Interviewer: A phenylalanine sits on a helix just beyond a run of prolines, in a DUF2249 domain-containing protein from Pseudomonadota. That protein is our target, and the binder is a nanobody, numbered sequentially rather than by an antibody scheme.

Target: METLDVRGLPPPEPFERIMAALDVLPAGEALEVLIHREPFPLYDWLRERGWAWTAKREDFSGYEQFRLHIAAAGQTS

Starting nanobody: QVQLQESGGGLVQAGGSLRLSCAASGSSLSLYVAGWYRQAPGKQREFVAISVGGSTKYAGSVKGRFTISRDNAKNTVYLQMNSLEPEDTAVYYCNVMDLFEKYWGQGTQVTVSA

Here is the predicted structure of the unmutated complex.
């Protein structure tokens, strides 16, 4: 599983890097992304493009981050 | 806050061309993913084109006919639509977003007659 840390990158680079990583993500694999705030517009974009994800808020002394795991939406059957 | 103003829609015969413009104010477009979406009557809104950094992506149904471009000096994104078909008839929406903010224009009607 590849981890992409976009915390501290200037816009539009975080979104650009996520899109590029997803374009080459092999079937059955997941992308892990670290982001410094909850990225609601990214969630909409992922849904529209057929991606599934989970997001976890992680709190540390003096800062927070969100850890996303993104994979192609699978069939549930 | 980003405000988006679309223009350039209208009525055109099949095979014709239109250029849509989306002027942004309140922030620089260079900070955003900019794009065009469209919604035909009775259908869900669908992706048409996006531009981010030096990259562009298109929906398969418009690839080769539509071109998204930017003019950062005018803070404007464009959609050049060539070889228009009646199936391209829709309200076209400008959109800008980053990870944390998303803004939409009001939409501009494009009607392609046979």
């Amino acid at each position: 599983m590849e981890t992409l840390d976009v915390r501290g990158l200037p816009p539009p680079e975080p979104f650009e890097r996520i899109m590029a990583a997803l374009d080459v993500l092999p079937a059955g694999e997941a992308l892990e992304v670290l982001i410094h705030r909850e990225p609601f517009p990214l969630y909409d974009w992922l849904r529209e493009r057929g991606w599934a994800w989970t997001a976890k808020r992680e709190d540390f002394s003096g800062y927070e981050q969100f850890r996303l795991h993104i994979a192609a939406a699978g069939q549930t059957s | 806050q980003v405000q988006l103003q679309e223009s350039g829609g209208g009525l055109v015969q099949a095979g014709g061309s239109l250029r849509l413009s989306c002027a942004a104010s309140g922030s620089s477009l260079s900070l955003y993913v900019a794009g065009w979406y469209r919604q035909a009557p009775g259908k869900q809104r669908e992706f048409v084109a996006i531009s981010v950094g030096g990259s562009t992506k298109y929906a398969g149904s418009v690839k080769g006919r539509f071109t998204i471009s930017r003019d950062n000096a005018k803070n404007t994104v464009y959609l050049q639509m060539n070889s228009l078909e009646p199936e391209d008839t829709a309200v076209y929406y400008c959109n800008v977003m980053d990870l944390f903010e998303k803004y939409w224009g009001q939409g501009t009607q494009v009607t392609v007659s046979a």

How do they meet?

Designer: Every structure and verdict here is computed, and none is backed by experiment. The phenylalanine, target F15, contacts binder V33, M97 and L99. Binder CDR2 lies along the same helix, while CDR3 reaches the target's I35 to P39 stretch and the helix beyond.

Interviewer: We begin in CDR3, with M to Y at position 97 and F to D at 100.

Designer: Predicted binding is much weaker, with no reliable pose. Binder M97 originally rests on target F15 and W45, and F100 covers target I35 through P39. Aspartate plausibly offers too little surface and an unwelcome charge near target E38.

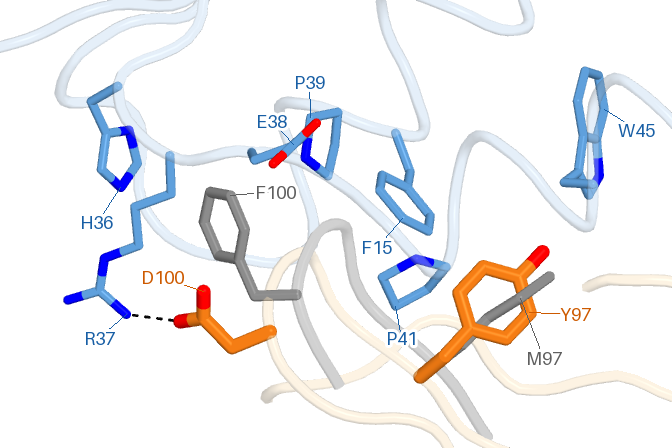
M to Y at 97 and F to D at 100 appear near target F15, W45 and H36 to P39, with old side chains gray, new ones orange and target residues blue. Throughout, dashed lines are the polar contacts of just the one model drawn; only those that persist from model to model count as bonds in the text.

Interviewer: What about S to W at position 30, L to E at 31, K to D at 57 and K to Y at 102?

Designer: They are expected to hurt badly, leaving the placement uncertain. The binder's lysines form salt bridges, K57 in CDR2 with target D23 and K102 in CDR3 with target D44. Both are given up, and aspartate at 57 could repel its former partner.

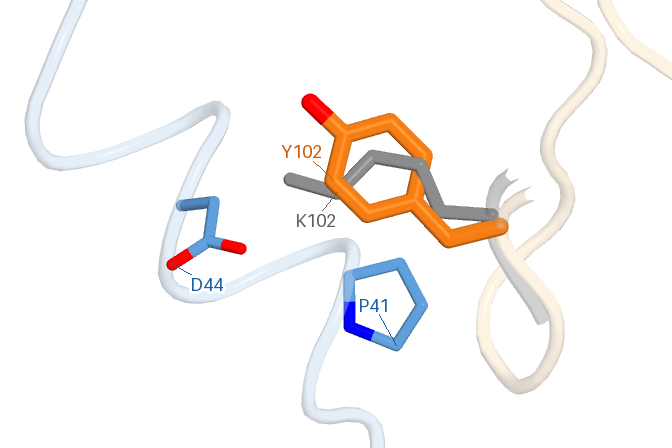
K to Y at 102 is shown beside target P41 and D44.

Interviewer: Next, I to V at position 50, D to L at 98, L to M at 99 and F to L at 100.

Designer: This is a far poorer predicted binder, without a convincing pose. Binder L99 normally nestles among target P14, F15, I18, I35 and L42. The replacements are all hydrophobic, so shape may matter as well as greasiness.

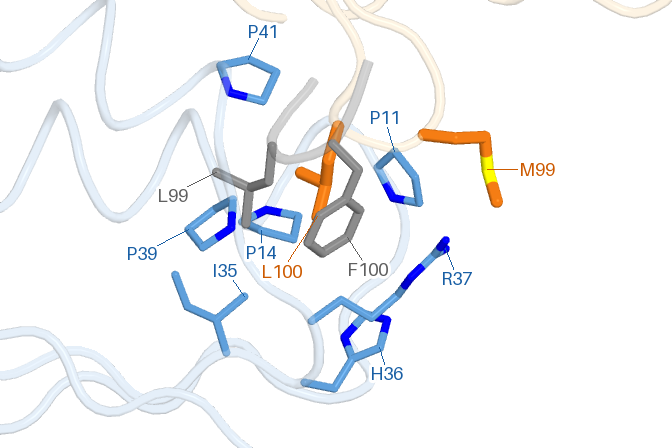
L to M at 99 and F to L at 100 are overlaid on the earlier pose near target P14, I35 and P39.

Interviewer: And S to I at position 30, L to V at 99, F to R at 100 and E to L at 101?

Designer: Predicted binding is far weaker, and no dependable complex emerges. Valine shortens the binder's reach into that hydrophobic cluster, and arginine brings positive charge toward target R37. Either might contribute.

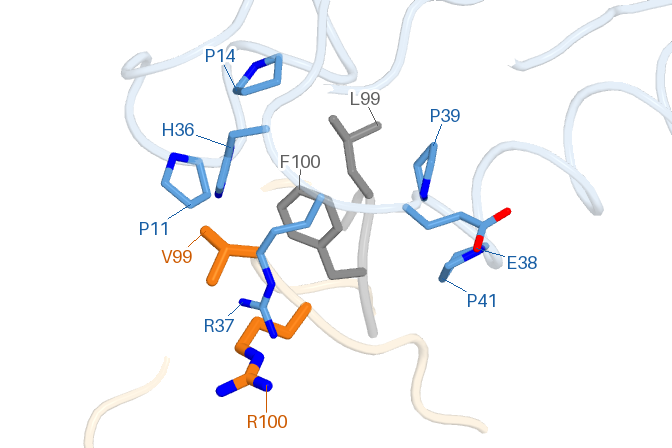
L to V at 99 and F to R at 100 are overlaid on the earlier pose near target P14, R37 and P39.

Interviewer: Take L to K at position 31, D to N at 98, F to Y at 100 and K to S at 102.

Designer: The result is a poorer predicted binder. Tyrosine keeps target R37 to P39 but loses I35 and H36, and serine cannot form the salt bridge to target D44. New contacts, including binder N98 with target P11 and binder R45 with target E48, apparently fail to compensate.

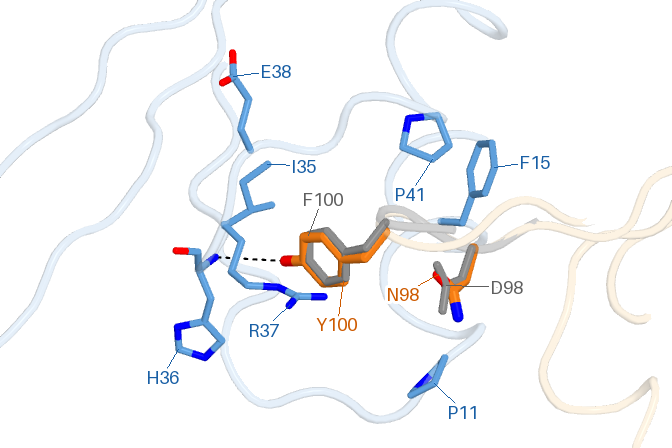
F to Y at 100 and D to N at 98 are shown with target P11, I35, H36 and R37.

Interviewer: How about L to S at position 31, G to N at 54, K to A at 57 and F to Y at 100?

Designer: Expect these to hurt considerably. Alanine abandons the salt bridge with target D23, tyrosine again misses target H36, and binder L99 slips off target I18. Several parts of the interface loosen together.

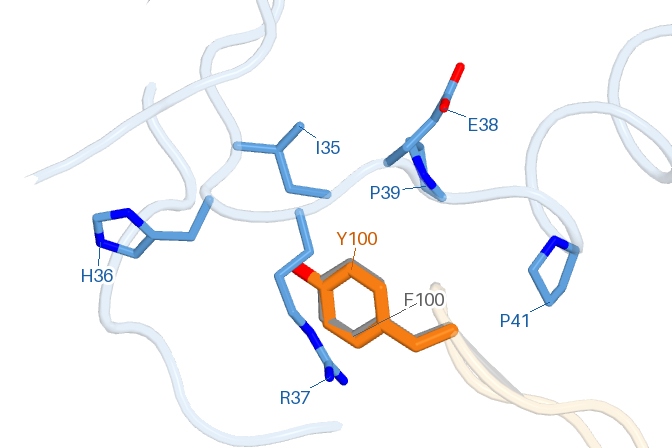
F to Y at 100 is shown against target I35 to P39.

Interviewer: Now V to G at position 33, in CDR1, and D to S at 98, in CDR3.

Designer: Predicted binding is stronger, and this becomes the incumbent, the best design so far. Glycine only grazes target F15, where valine pressed against it, and serine remains peripheral. Meanwhile, binder L31 settles on target P11 and framework Y37 hydrogen-bonds to target E48, although binder I50 leaves target M19 and V52 leaves target P12. Less bulk may let the nanobody reseat itself, but neither change is tested alone.

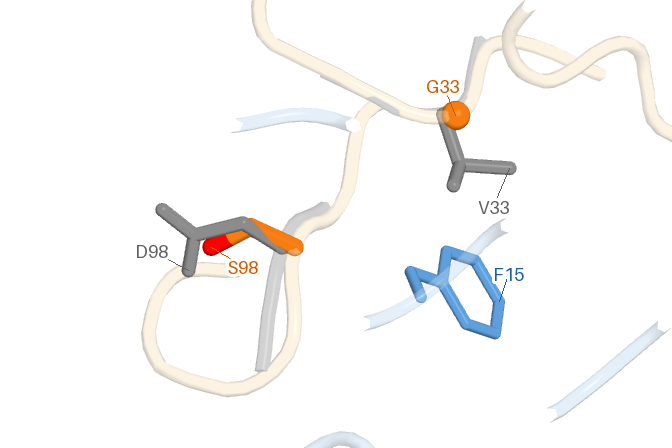
V to G at 33 and D to S at 98 are shown with target F15.

Interviewer: From there, L to I at position 31 and F to E at 100?

Designer: Predicted binding is much weaker, with no trustworthy pose. Binder L31's contact with target P11 is at stake, and glutamate, like aspartate earlier, replaces a broad ring with negative charge near target E38.

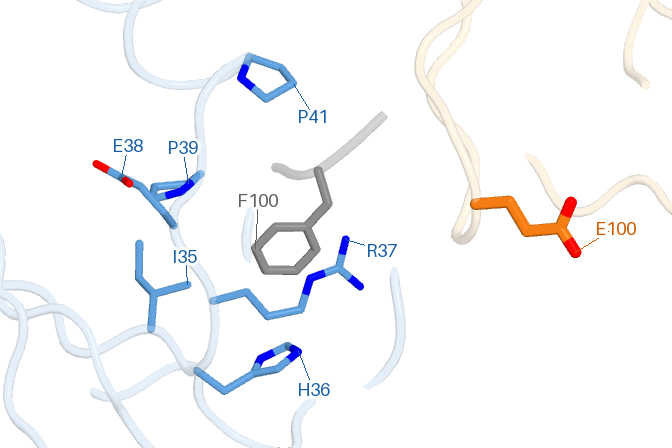
F to E at 100 is overlaid on the earlier pose beside target I35 to P39.

Interviewer: Consider V to M at position 52, G to W at 54, L to H at 99 and E to Y at 101.

Designer: That makes a much poorer predicted binder, with no settled placement. In the incumbent, V52 lies against target F15, E16 and M19, and G54's backbone hydrogen-bonds to target E16. Larger residues could crowd that helix, while histidine is polar for the cluster around binder position 99.

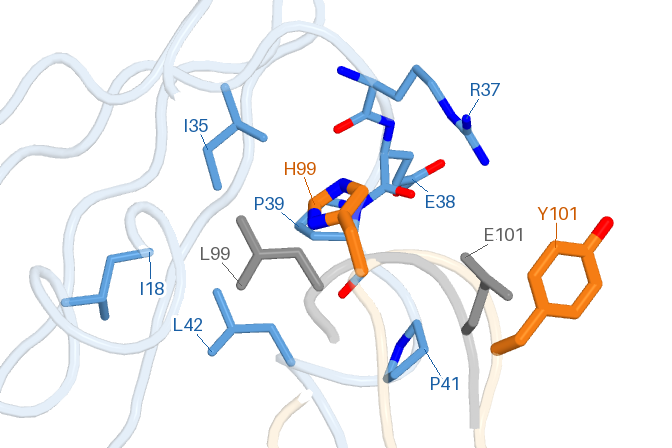
L to H at 99 and E to Y at 101 are overlaid on the earlier pose near target I18, I35, P41 and L42.

Interviewer: What of M to L at position 97 and K to M at 102?

Designer: The pair is expected to hurt. Leucine retains target F15 and W45 but loses P41. Methionine still touches target D44, yet has no charge to pair with it. Binder Y37's hydrogen bond also disappears, though binder R45 gains a salt bridge to target E48.

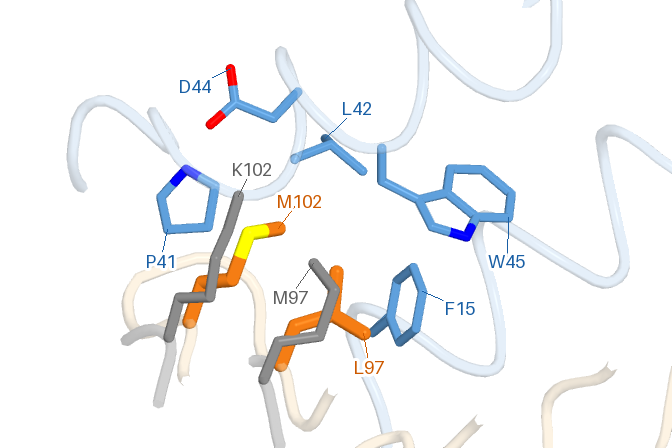
M to L at 97 and K to M at 102 are shown with target F15, P41, D44 and W45.

Interviewer: Then L to R at position 31, G to Y at 33, G to Q at 53 and S to R at 98.

Designer: Predicted binding is far weaker, and the pose is unresolved. Binder positions 33, 53 and 98 only skim the target in the incumbent, but light contact need not mean spare room. Crowding is one possible cause.

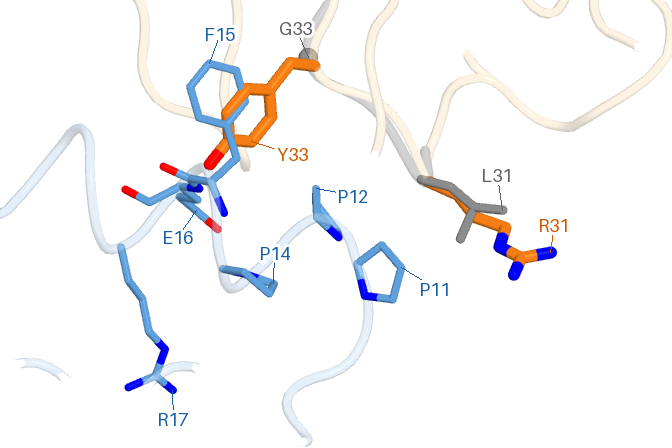
G to Y at 33 and L to R at 31 are overlaid on the earlier pose near target P11, P12 and F15.

Interviewer: And G to A at position 53, S to Y at 55, L to V at 99 and F to L at 100?

Designer: It is a poorer predicted binder. In CDR2, Y55 gains target M19, A20 and a hydrogen bond to D23, though G54 loses its backbone bond. In CDR3, valine no longer reaches target I18, and leucine keeps only target R37 and P39. The losses seem to outweigh the gains.

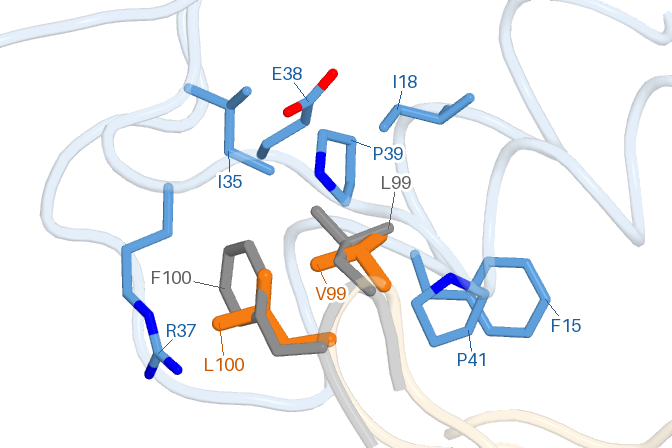
L to V at 99 and F to L at 100 are shown with target I18, I35, R37 and P39.

Interviewer: Within CDR2, take I to L at position 50, G to N at 54, S to R at 55 and K to M at 57.

Designer: These are expected to help, and they form the new incumbent. Binder R55 stretches across target E16, M19 and A20 and takes over the salt bridge to D23. Binder M57 contacts target M19, W45 and R49 without lysine's positive charge. L50 adds target W45 to F15, and N54 preserves the backbone bond. The likely benefit is a retained charge pair with broader packing, though the credit belongs to the group.

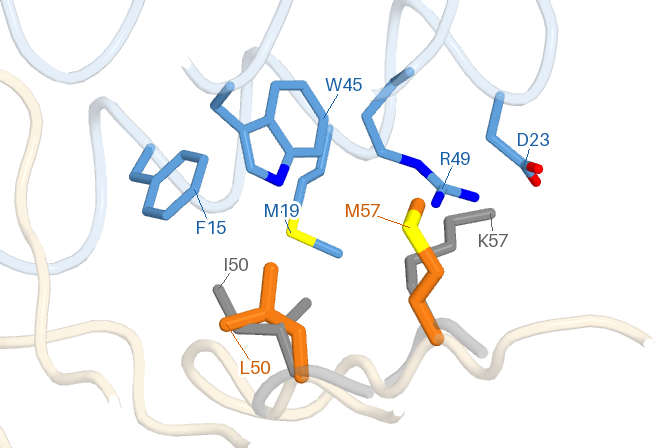
K to M at 57 and I to L at 50 are shown with target F15, M19, D23, W45 and R49.

Interviewer: On that design, S to Y at position 30, G to I at 33, R to Y at 55 and E to Q at 101?

Designer: Predicted binding is much weaker, with no credible pose. The binder gives up R55's pairing with target D23, and isoleucine returns bulk beside target F15. Their effects cannot be separated.

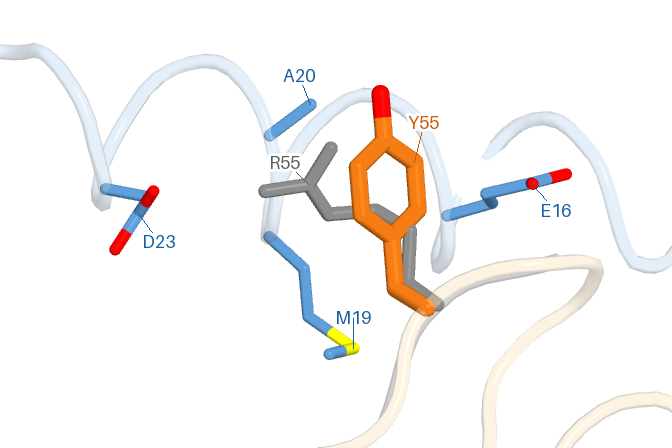
R to Y at 55 is overlaid on the earlier pose beside target E16, M19, A20 and D23.

Interviewer: Suppose R to F at position 55 and F to V at 100.

Designer: A poorer predicted binder results. Phenylalanine covers target M19, A20 and D23 but offers no salt bridge, and valine reaches only target R37. Binder V52 and M57 also lose target M19.

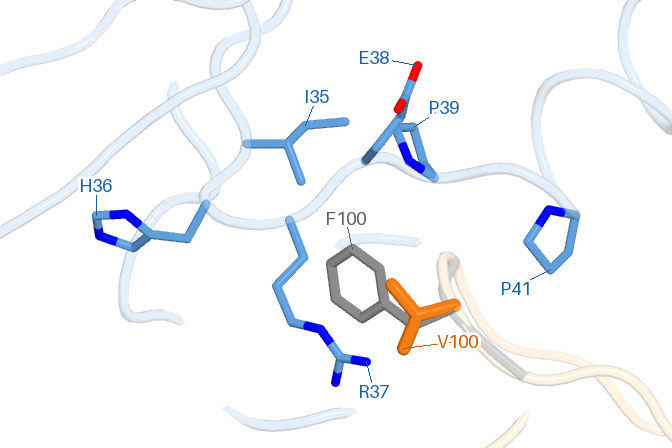
F to V at 100 is shown against target I35 to P39.

Interviewer: What about L to A at position 31, Y to R at 32, F to L at 100 and E to Q at 101?

Designer: They are expected to hurt substantially, and no clear pose remains. The binder side chains resting on target P11 and on I35 to P39 both shrink, which may undermine CDR1 and CDR3 together.

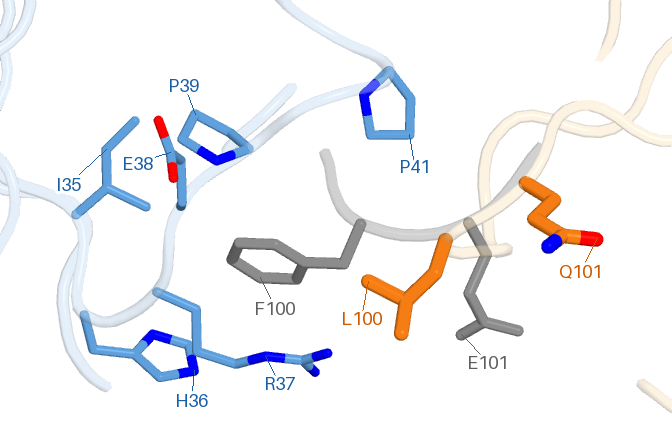
F to L at 100 and E to Q at 101 are overlaid on the earlier pose near target I35 to P39 and P41.

Interviewer: Now L to I at position 50, N to G at 54, M to K at 57 and F to Y at 100.

Designer: Predicted binding is weaker. Binder positions 50 and 57 both lose target W45. Lysine pairs with target D23 but sits near the like-charged R49, and tyrosine once more misses target H36.

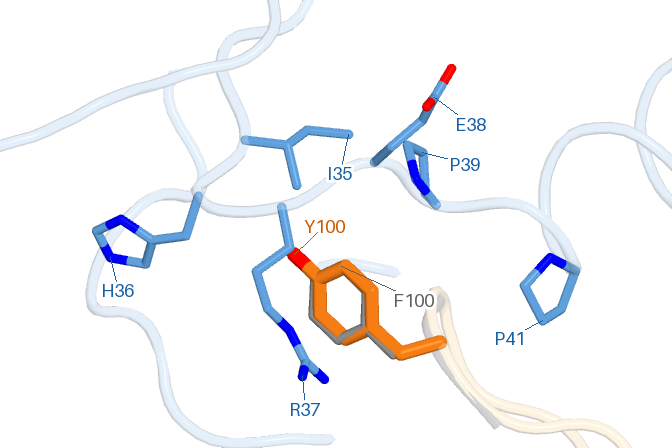
F to Y at 100 is shown with target I35 to P39 and P41.

Interviewer: And Y to I at position 32, G to M at 33, F to L at 100 and E to L at 101?

Designer: This predicted binder is far poorer, with no reliable placement. Methionine may crowd target F15, and leucine probably covers less of the target's loop. Without a pose, both remain inferences.

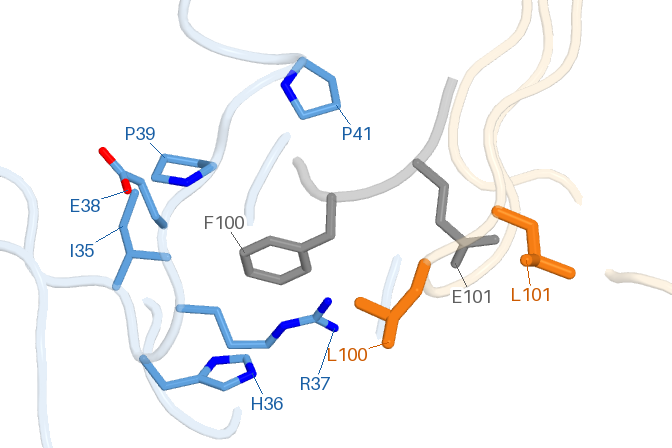
F to L at 100 and E to L at 101 are overlaid on the earlier pose near target I35 to P39 and P41.

Interviewer: Take G to V at position 33, L to I at 50, R to S at 55 and M to K at 57.

Designer: These reversions are expected to hurt greatly. Serine has no lasting target contact, and positions 50 and 57 lose target W45, although lysine regains target D23. With valine back against target F15, binder L31 loses target P11 and Y37 loses target E48. That mirrors the round introducing G33 and supports the reseating idea.

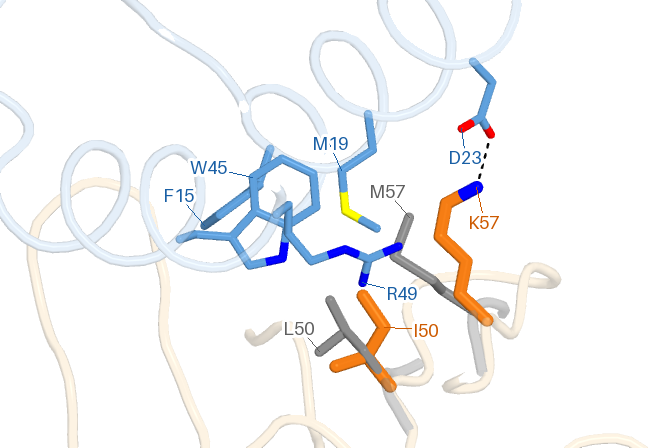
M to K at 57 and L to I at 50 are shown with target F15, M19, D23, W45 and R49.

Interviewer: Which design comes out best overall?

Designer: The incumbent carrying G33, L50, N54, R55, M57 and S98. Its modelled interface is confident, and its predicted binding is much stronger than the starting nanobody's.

Final nanobody: QVQLQESGGGLVQAGGSLRLSCAASGSSLSLYGAGWYRQAPGKQREFVALSVGNRTMYAGSVKGRFTISRDNAKNTVYLQMNSLEPEDTAVYYCNVMSLFEKYWGQGTQVTVSA

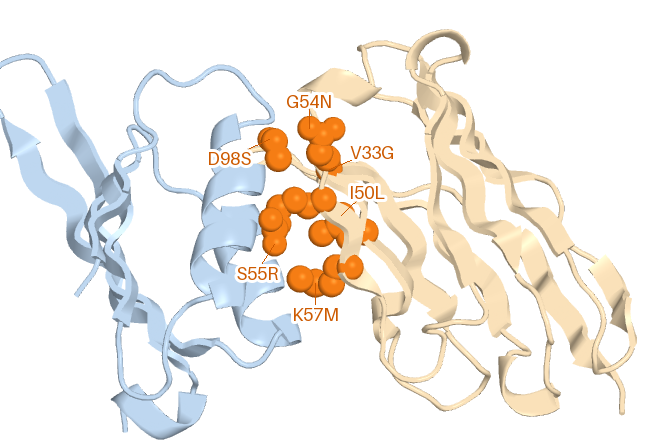
The final complex shows the target in pale blue, the binder in pale orange and side chains differing from the start as orange spheres.

Interviewer: So what does this target want?

Designer: The predictions favor a hydrophobic core from CDR3: M97 on target F15, P41 and W45, L99 reaching target I18, and F100 spanning target I35 to P39. In CDR2, they favor nonpolar L50, V52 and M57 over the patch formed by target F15, M19 and W45. Positive charges suit binder positions 55 and 102, opposite target D23 and D44. Glycine at 33 accompanies the useful contacts from binder L31 and Y37.

They disfavor bulk at 33, lost salt bridges, lysine near target R49, and every replacement tried at 99 or 100, even tyrosine at 100. Since changes always come in groups, each preference is an inference from the pattern.